# Nanobody variants against a Hymenobacter thioredoxin

The target is a thiol-disulfide isomerase/thioredoxin from Hymenobacter.

Target sequence: MPVTKATDADFQQLLQDNEKVVVKYYADWCGNCRLFSPKFKRLAEAHEGIAFLDVNAETSPEARKLASVTNLPFFAVFRNGELVETVAASKEEAVASLISRLN

Starting nanobody, numbered sequentially: EVQLVESGGGVVQPGGSLRLSCAASGFTLSRHPMAWYRQAAGIERELIASIDIFGDTNYVDSVKGRFTISRDNSENTMYLQMNSLRAEDTGLYYCARDDSVTNEYDYWGQGTLVTVSS

Computed backbone of the complex, before any changes:
């Protein structure tokens, strides 16, 4: 699945339209976020049936607040529109473990 | 080189106020979660206030309403305004930076001493 950019305009709808969602929160100044982008793309390609979202945490504060983001890069998994678990991490293994919480 | 330097501690009477400063060098302070800890004699450091990269703050209940964490990004400095000080606030105060990779506080200052006594 391709990674979808989401904003406050469509974030809630995307959570409602997809049973399983993984979100990467970033900012333009965040180097570790940029370095994670190809890893996030690989994870998205490996997990059919899961929507992978990229959210700019500075420009989408409502989407950021739904996961209580405090640092970057930051990841959240949602099932049926509800937050399941989060991690603040830059390593692929931590994010893969987070995704496994969705089955 | 990353450095954090606390200042502004001193001796103050109960009910008084102090403003602590944490001057940061070697990094951009606003791009890391930052915190104030305090250590009273004989106990471990305790988190008392924090500010995240978005400016959102948190406080432990014992200081809520009396202490205010803030930052001045143009001076790369974090502050702790302490009002209505009590004897129990006596201790060594440290600023700390969270490591965005490990999500653990990885740099600490030397501390500044606050003594609240009559």
């Amino acid at each position: 699945m391709p990674v979808t950019k989401a904003t406050d305009a469509d974030f809630q709808q995307l959570l409602q339209d997809n049973e399983k969602v993984v979100v990467k929160y970033y900012a333009d100044w965040c180097g570790n976020c940029r370095l994670f982008s190809p890893k996030f793309k690989r994870l998205a390609e490996a997990h059919e049936g899961i929507a992978f979202l990229d959210v700019n945490a500075e420009t989408s504060p409502e989407a950021r607040k739904l996961a209580s983001v405090t640092n970057l890069p930051f990841f959240a998994v949602f099932r049926n529109g509800e937050l399941v678990e989060t991690v603040a991490a830059s390593k692929e293994e931590a994010v893969a473990s987070l995704i496994s919480r969705l089955n | 080189e990353v450095q954090l330097v606390e200042s502004g501690g001193g001796v103050v009477q109960p009910g008084g106020s102090l403003r602590l400063s944490c001057a940061a060098s070697g990094f951009t302070l606003s791009r890391h979660p930052m915190a104030w800890y305090r250590q009273a004699a004989g106990i471990e450091r305790e988190l008392i206030a924090s500010i995240d990269i978005f400016g959102d703050t948190n406080y432990v209940d014992s200081v809520k309403g009396r202490f205010t964490i803030s930052r001045d990004n143009s001076e790369n400095t974090m502050y702790l305004q302490m009002n209505s000080l009590r004897a129990e606030d006596t201790g060594l105060y440290y600023c700390a930076r969270d490591d965005s990779v490990t999500n653990e506080y990885d740099y600490w200052g030397q501390g500044t001493l606050v003594t609240v006594s009559s």

All structures and binding effects are computed rather than measured, and may be mistaken.

## CDR2 and CDR3 side chains

Step 1 changes binder phenylalanine 54 to arginine in CDR2. The starting design cannot be placed reliably on the target, so the partners of Phe54 are unknown. Predicted target engagement is reduced. The variant has no dependable pose either, so contacts cannot explain the result, though a charge may suit this position less than an aromatic ring.

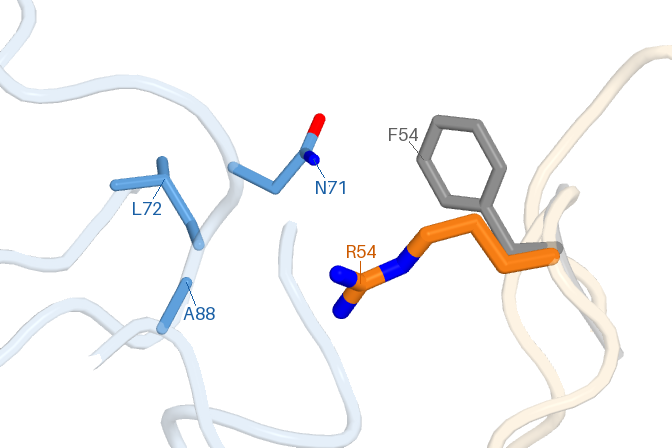
Phenylalanine 54 to arginine near target Asn71, Leu72 and Ala88, with the old binder overlaid on the new pose (old side chain gray, new orange, target blue). The close-ups each come from a single predicted structure, whose polar contacts are dashed; the description keeps to bonds found in a majority of the models.

Step 2 changes binder isoleucine 53 to glutamate in CDR2 and serine 100 to asparagine in CDR3, neither with assignable contacts. Modelled binding worsens. The pose remains uncertain, and the effects of the two replacements cannot be separated.

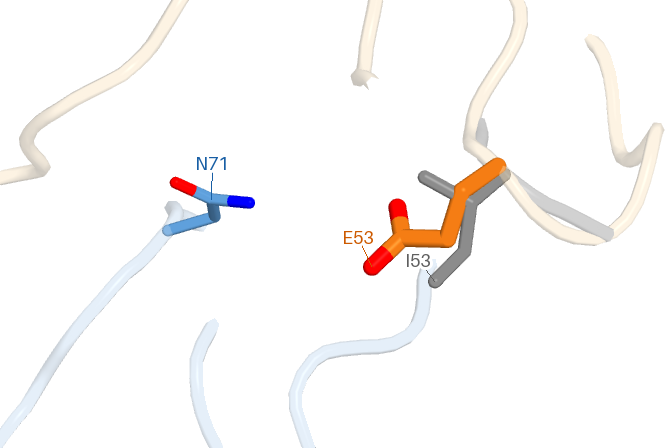
Isoleucine 53 to glutamate near target Asn71, with the old binder overlaid on the new pose.

Step 3 changes binder valine 101, whose partners are also undefined, to threonine. The variant roughly keeps its predicted affinity, and the starting design remains the current lead. No clear pose emerges, but the similar size of these branched side chains may account for the tolerance.

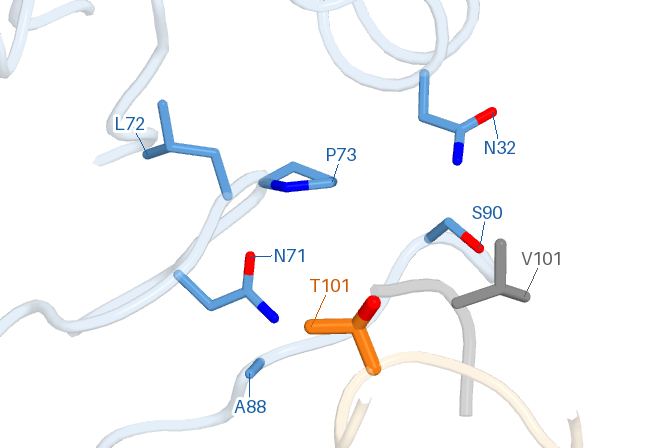
Valine 101 to threonine among target residues including Asn32, Asn71, Ala88 and Ser90.

Step 4 changes binder isoleucine 53 to leucine, again without known contacts. This is expected to leave the nanobody less able to bind. Its placement is still unresolved, but since both residues are hydrophobic and equal in size, the position of the branch may matter.

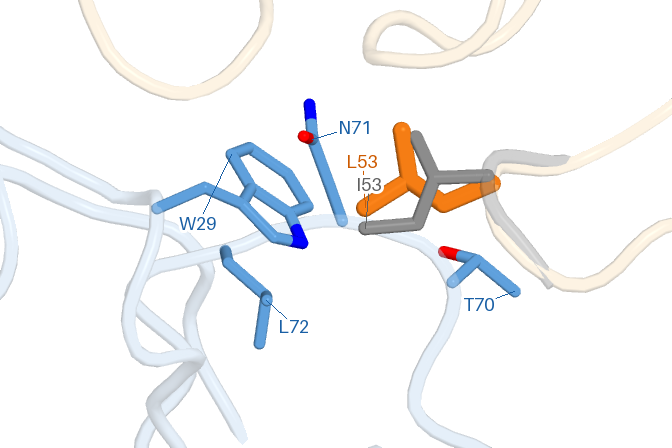
Isoleucine 53 to leucine beside target Trp29, Thr70, Asn71 and Leu72.

Step 5 changes binder aspartate 106, a CDR3 residue with no defined partners, to serine. With this replacement, predicted affinity rises, and the variant becomes the current lead. The nanobody now adopts a well-defined pose, although Ser106 makes no lasting contact with the target. The benefit is probably indirect, perhaps through loop conformation or the removal of a negative charge.

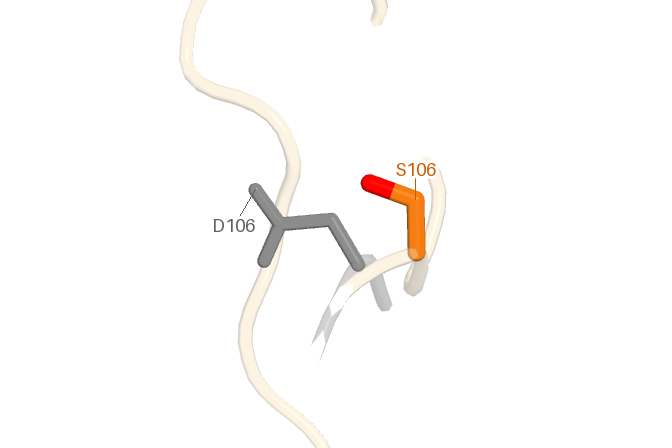
Aspartate 106 to serine, with no target residue near enough to be drawn.

## Around target Trp29 and Thr70

Step 6 changes binder arginine 31 to isoleucine in CDR1 and isoleucine 53 to serine. Both original residues rest against target Trp29. Ile53 also contacts target Thr70, Asn71 and Leu72, and shares a backbone-to-backbone hydrogen bond with Thr70. The computed effect is strongly detrimental, and the pose becomes uncertain. Serine may be too small and polar to fill the space left by Ile53, but either replacement could be responsible.

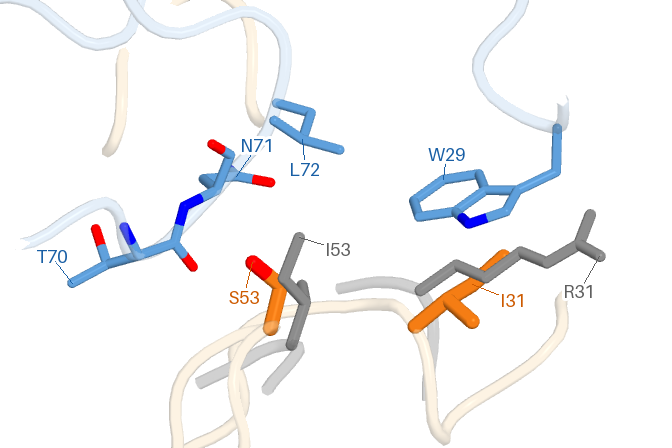
Arginine 31 to isoleucine and isoleucine 53 to serine, overlaid on the earlier pose beside target Trp29, Thr70, Asn71 and Leu72.

Step 7 changes binder aspartate 52 to tyrosine and valine 101 to glutamine. Asp52 lies against target Thr70, and Val101 against target Lys91. Predicted engagement improves, and both replacements join Ser106 in the current lead.

Tyr52 still meets Thr70, while Gln101 only grazes target Thr70, Ala88 and Ala89. The pose shifts, so that binder Thr102 contacts target Ala88 and hydrogen-bonds through its backbone to target Ser90. Binder Asp98 and Asn103 lose their hydrogen bonds to target Asn71, and Asn103 leaves Ala88. An aromatic ring may cover the threonine better than a carboxylate does, though this step alone cannot assign the credit.

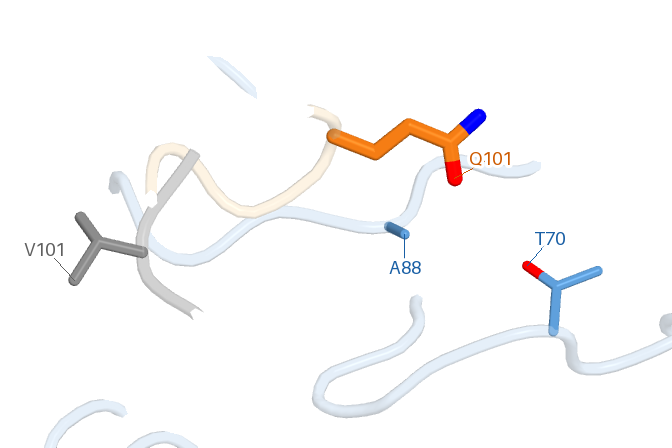
Valine 101 to glutamine near target Thr70 and Ala88, with the old binder overlaid on the new pose.

Step 8 changes binder tyrosine 52, which lies against target Thr70, to threonine. Modelled binding worsens sharply. Thr52 keeps that contact, but in a shifted pose binder Ile53 no longer packs against Thr70, and binder Thr102 loses its links to target Ala88 and Ser90. Binder Asp56 gains a salt bridge with target Arg64, while binder Asp98 and Asn103 return to target Asn71 and Ala88, respectively. These gains apparently cannot make up for the ring.

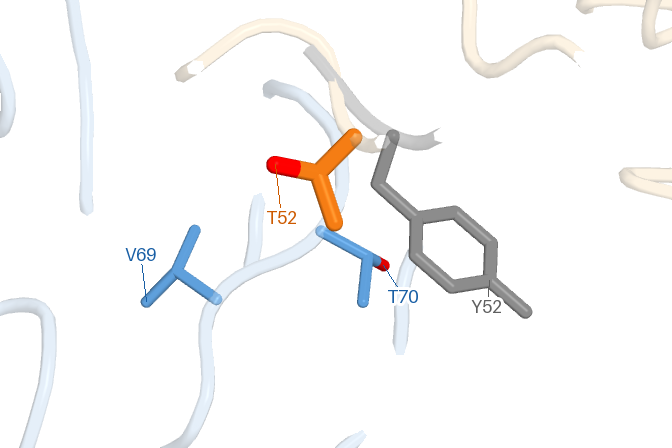
Tyrosine 52 to threonine beside target Val69 and Thr70.

Step 9 combines binder tyrosine 52 to threonine with asparagine 103 to glycine. Tyr52 contacts target Thr70, whereas Asn103 only brushes target Ser90 and Lys91. The variant loses much of its predicted affinity. Thr52 stays on Thr70, and Gly103 has no stable partner. The salt bridge to target Arg64 appears again, and binder Thr102 again loses its contacts. Given step 8, removing the tyrosine may be explanation enough.

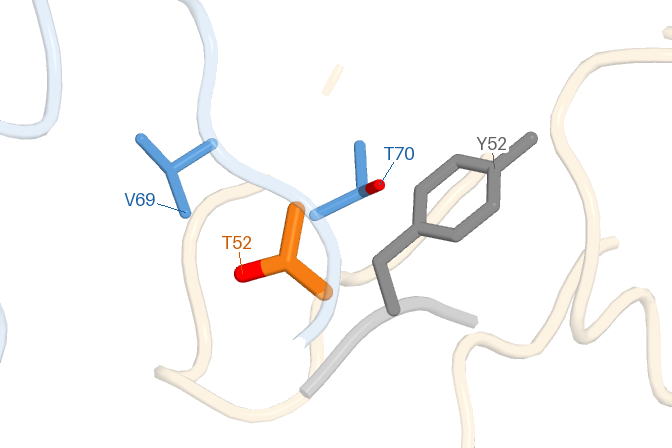
Tyrosine 52 to threonine in the double variant, with target Val69 and Thr70.

## The target surface from Ala57 to Leu72

Step 10 changes binder isoleucine 53 to tyrosine. Ile53 sits among target Trp29, Thr70, Asn71 and Leu72, with its backbone bonded to that of Thr70. The replacement is expected to leave the nanobody far less able to bind. No reliable pose remains, which suggests that the bulky ring does not fit where the two backbones meet.

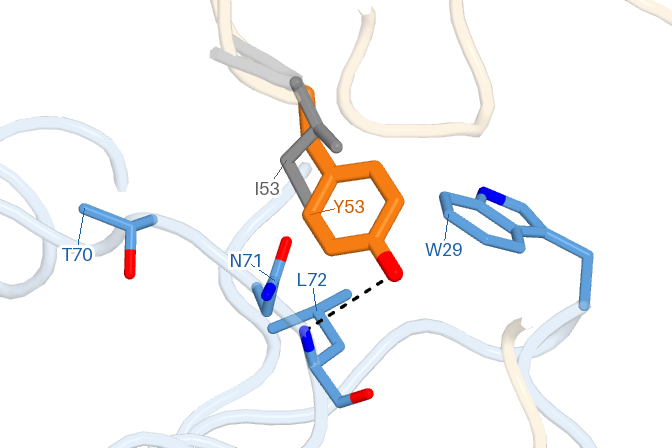
Isoleucine 53 to tyrosine among target Trp29, Thr70, Asn71 and Leu72.

Step 11 changes binder isoleucine 53 to leucine and phenylalanine 54 to aspartate. Ile53 has the contacts just described, and Phe54 lies against target Ala57, Glu58, Arg64, Val69 and Leu72. The predicted effect on binding is highly unfavorable, and the variant cannot be placed with confidence. Both replacements may disturb hydrophobic packing, in unknown proportions.

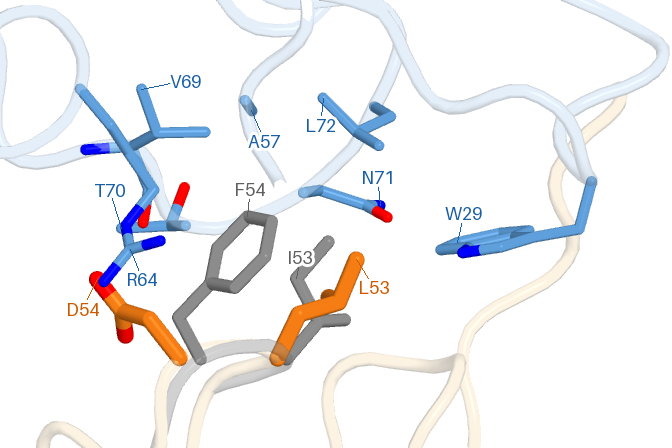
Isoleucine 53 to leucine and phenylalanine 54 to aspartate, overlaid on the earlier pose near target Trp29, Arg64, Val69, Thr70 and Leu72.

Step 12 changes only binder phenylalanine 54 to aspartate, at that same target patch. With aspartate in place, computed affinity falls steeply, and the pose is again undefined. A short carboxylate probably cannot cover the nonpolar side chains of target Ala57, Val69 and Leu72, and burying a charge there would be costly even with Arg64 nearby.

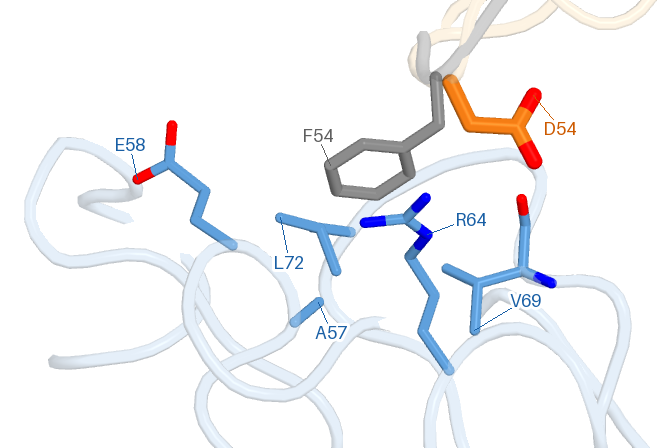
Phenylalanine 54 to aspartate, overlaid on the earlier pose with target Ala57, Glu58, Arg64, Val69 and Leu72.

Step 13 changes binder arginine 31 to histidine and tyrosine 52 to threonine. The original residues touch target Trp29 and Thr70, respectively. Predicted engagement is greatly reduced relative to the current lead. Both new residues keep those partners, but binder Ile53 loses its packing against Thr70. Because Thr52 is costly by itself, the contribution of His31 is unclear.

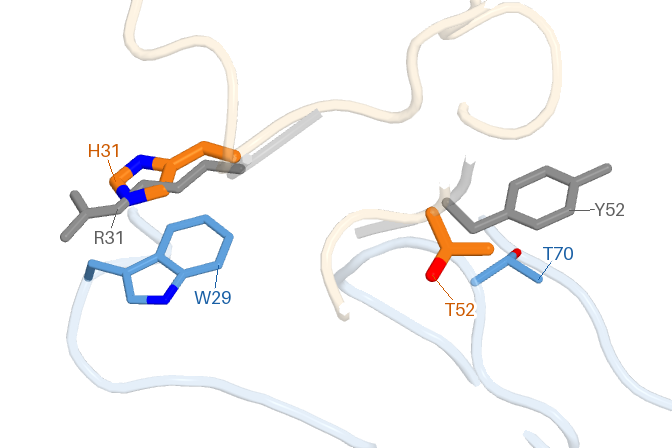
Arginine 31 to histidine and tyrosine 52 to threonine, with target Trp29 and Thr70.

Step 14 changes binder tyrosine 52 to arginine and aspartate 99 to leucine. Tyr52 rests on target Thr70, and Asp99 makes glancing contact with target Asn71. Modelled binding worsens markedly, with no trustworthy pose. A flexible, charged arginine may be a poor substitute for the ring, although neither replacement is tested alone.

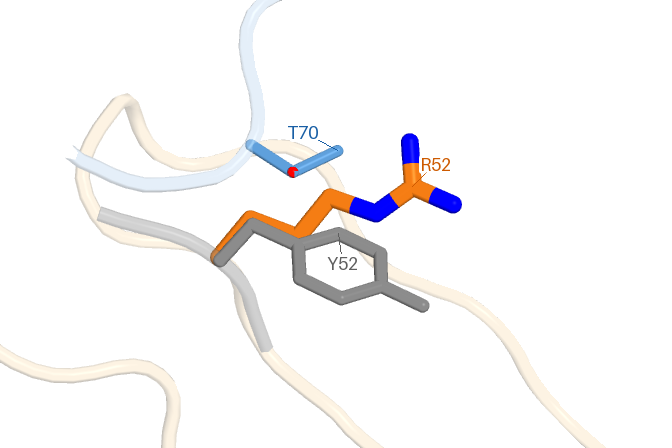
Tyrosine 52 to arginine beside target Thr70.

## CDR3 and the neighboring loops

Step 15 changes binder aspartate 98, which has no persistent target contact in the current lead, to glutamate. The variant gains predicted affinity and becomes the current lead. Glu98 hydrogen-bonds to target Asn71, plausibly because its extra methylene lets the carboxylate reach the amide. The pose shifts, removing the packing of binder Ile53 against target Thr70 and the links from binder Thr102 to target Ala88 and Ser90. Those contacts therefore seem dispensable, and their loss is unlikely to explain the Thr52 results by itself.

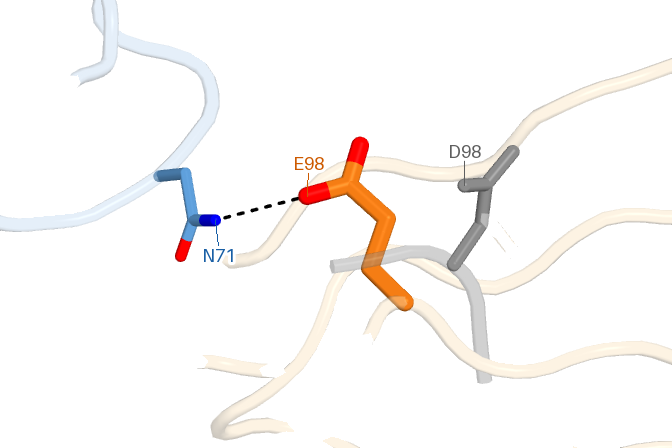
Aspartate 98 to glutamate beside target Asn71.

Step 16 changes binder phenylalanine 54 to glutamate and asparagine 103 to methionine. Phe54 now contacts target Ala57, Arg64, Val69 and Leu72, and Asn103 hydrogen-bonds to the backbone of target Ala88. The pair is expected to leave the nanobody much less able to bind, and no clear pose survives. A penalty for charge at position 54 would fit steps 1 and 12, but loss of the asparagine amide may also contribute.

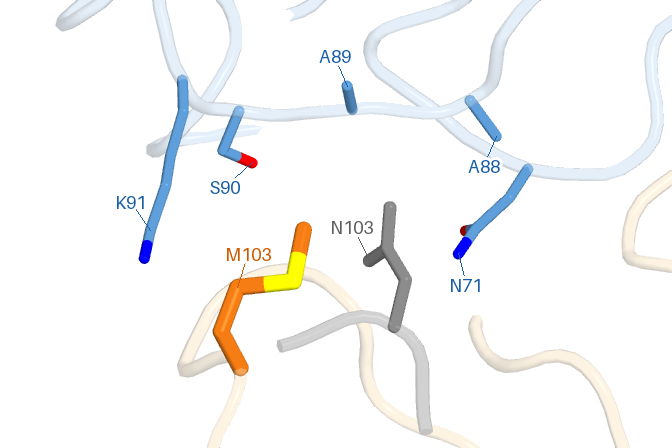
Asparagine 103 to methionine, overlaid on the earlier pose with target Asn71, Ala88, Ala89, Ser90 and Lys91.

Step 17 changes binder tyrosine 52, still against target Thr70, back to aspartate. The computed effect is strongly detrimental. Asp52 also touches Thr70, so the contacts alone do not explain the loss. This step isolates the value of tyrosine in the current lead, and its broad, uncharged ring is a plausible advantage over aspartate, threonine and arginine alike.

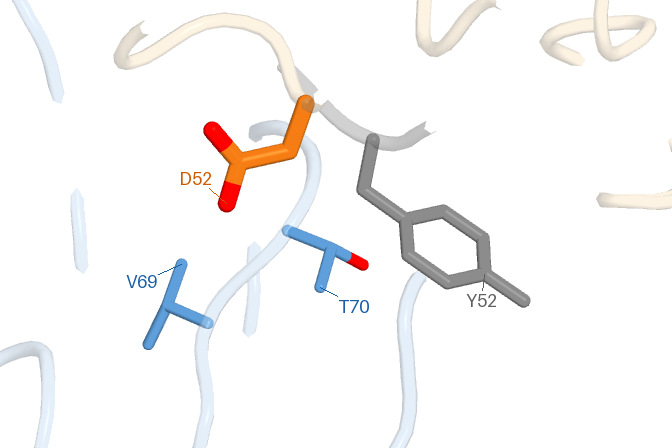
Tyrosine 52 to aspartate beside target Val69 and Thr70.

Step 18 pairs binder tyrosine 52 to aspartate with glutamine 101 to arginine. Tyr52 contacts target Thr70, and Gln101 now hydrogen-bonds to target Asn32. With both replacements, predicted affinity falls sharply. The pose also becomes uncertain, unlike with Asp52 alone, so Arg101 may add a disturbance of its own.

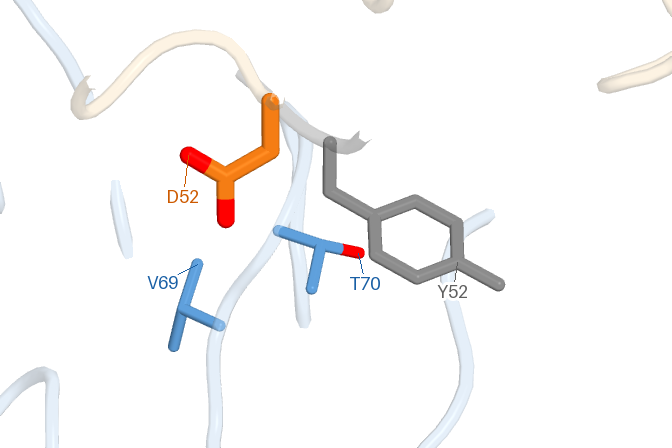
Tyrosine 52 to aspartate in the double variant, with target Val69 and Thr70.

Step 19 changes binder arginine 31, which lies against target Trp29, to serine. Predicted engagement is much reduced. Ser31 still touches Trp29, and binder Ser100 gains a backbone hydrogen bond to target Ser90, so no lost contact accounts for the result. Arginine's long, cationic side chain may interact with the indole ring in a way that serine cannot match.

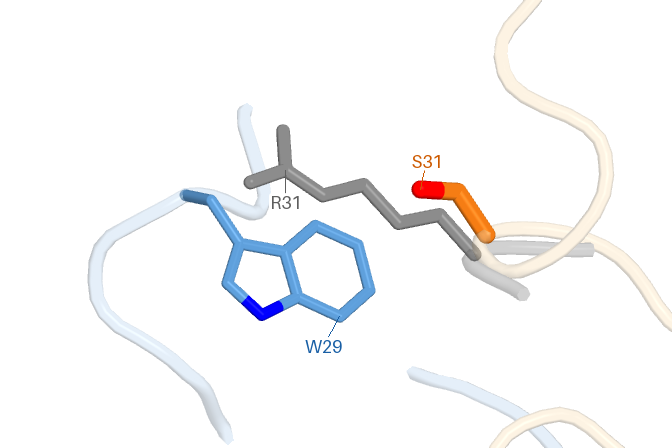
Arginine 31 to serine beside target Trp29.

## The whole interface

The best design is the variant from step 15, which is predicted to bind far better than the start. It carries aspartate 52 to tyrosine, aspartate 98 to glutamate, valine 101 to glutamine and aspartate 106 to serine, and its interface is modelled with confidence.

Final sequence: EVQLVESGGGVVQPGGSLRLSCAASGFTLSRHPMAWYRQAAGIERELIASIYIFGDTNYVDSVKGRFTISRDNSENTMYLQMNSLRAEDTGLYYCAREDSQTNEYSYWGQGTLVTVSS

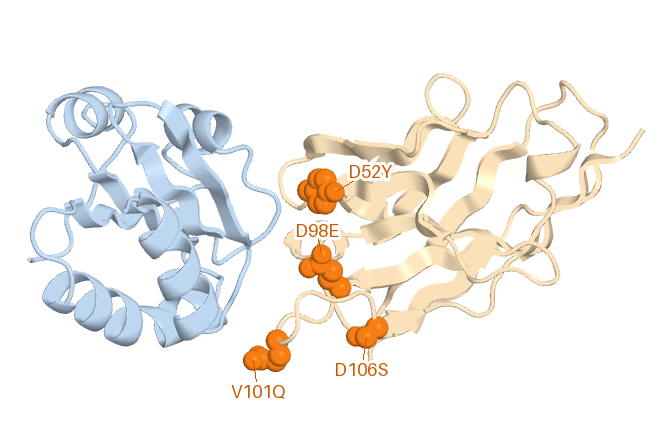
The final complex, with the target pale blue, the binder pale orange and side chains that differ from the start as orange spheres.

The predictions favor a binder with an aromatic and hydrophobic CDR2. Tyr52 lies on target Thr70, and Phe54 covers target Ala57, Arg64, Val69 and Leu72. Between them, the beta-branched Ile53 fits against target Trp29, Asn71 and Leu72 while pairing its backbone with Thr70. In CDR1, a long arginine at position 31 is preferred against target Trp29, and Pro33 rests on target Asn71.

In CDR3, the favored design uses polar groups: Glu98 hydrogen-bonds to target Asn71, Gln101 and the Ser100 backbone to target Asn32, and Asn103 to the backbone of target Ala88. Of these, only Glu98 has a benefit shown by a single replacement. Serine is also preferred to aspartate at binder position 106, outside the contact surface.

The predictions argue against giving the binder a charge at position 54, leucine or tyrosine at 53, a small polar or acidic side chain at 52, or serine at 31.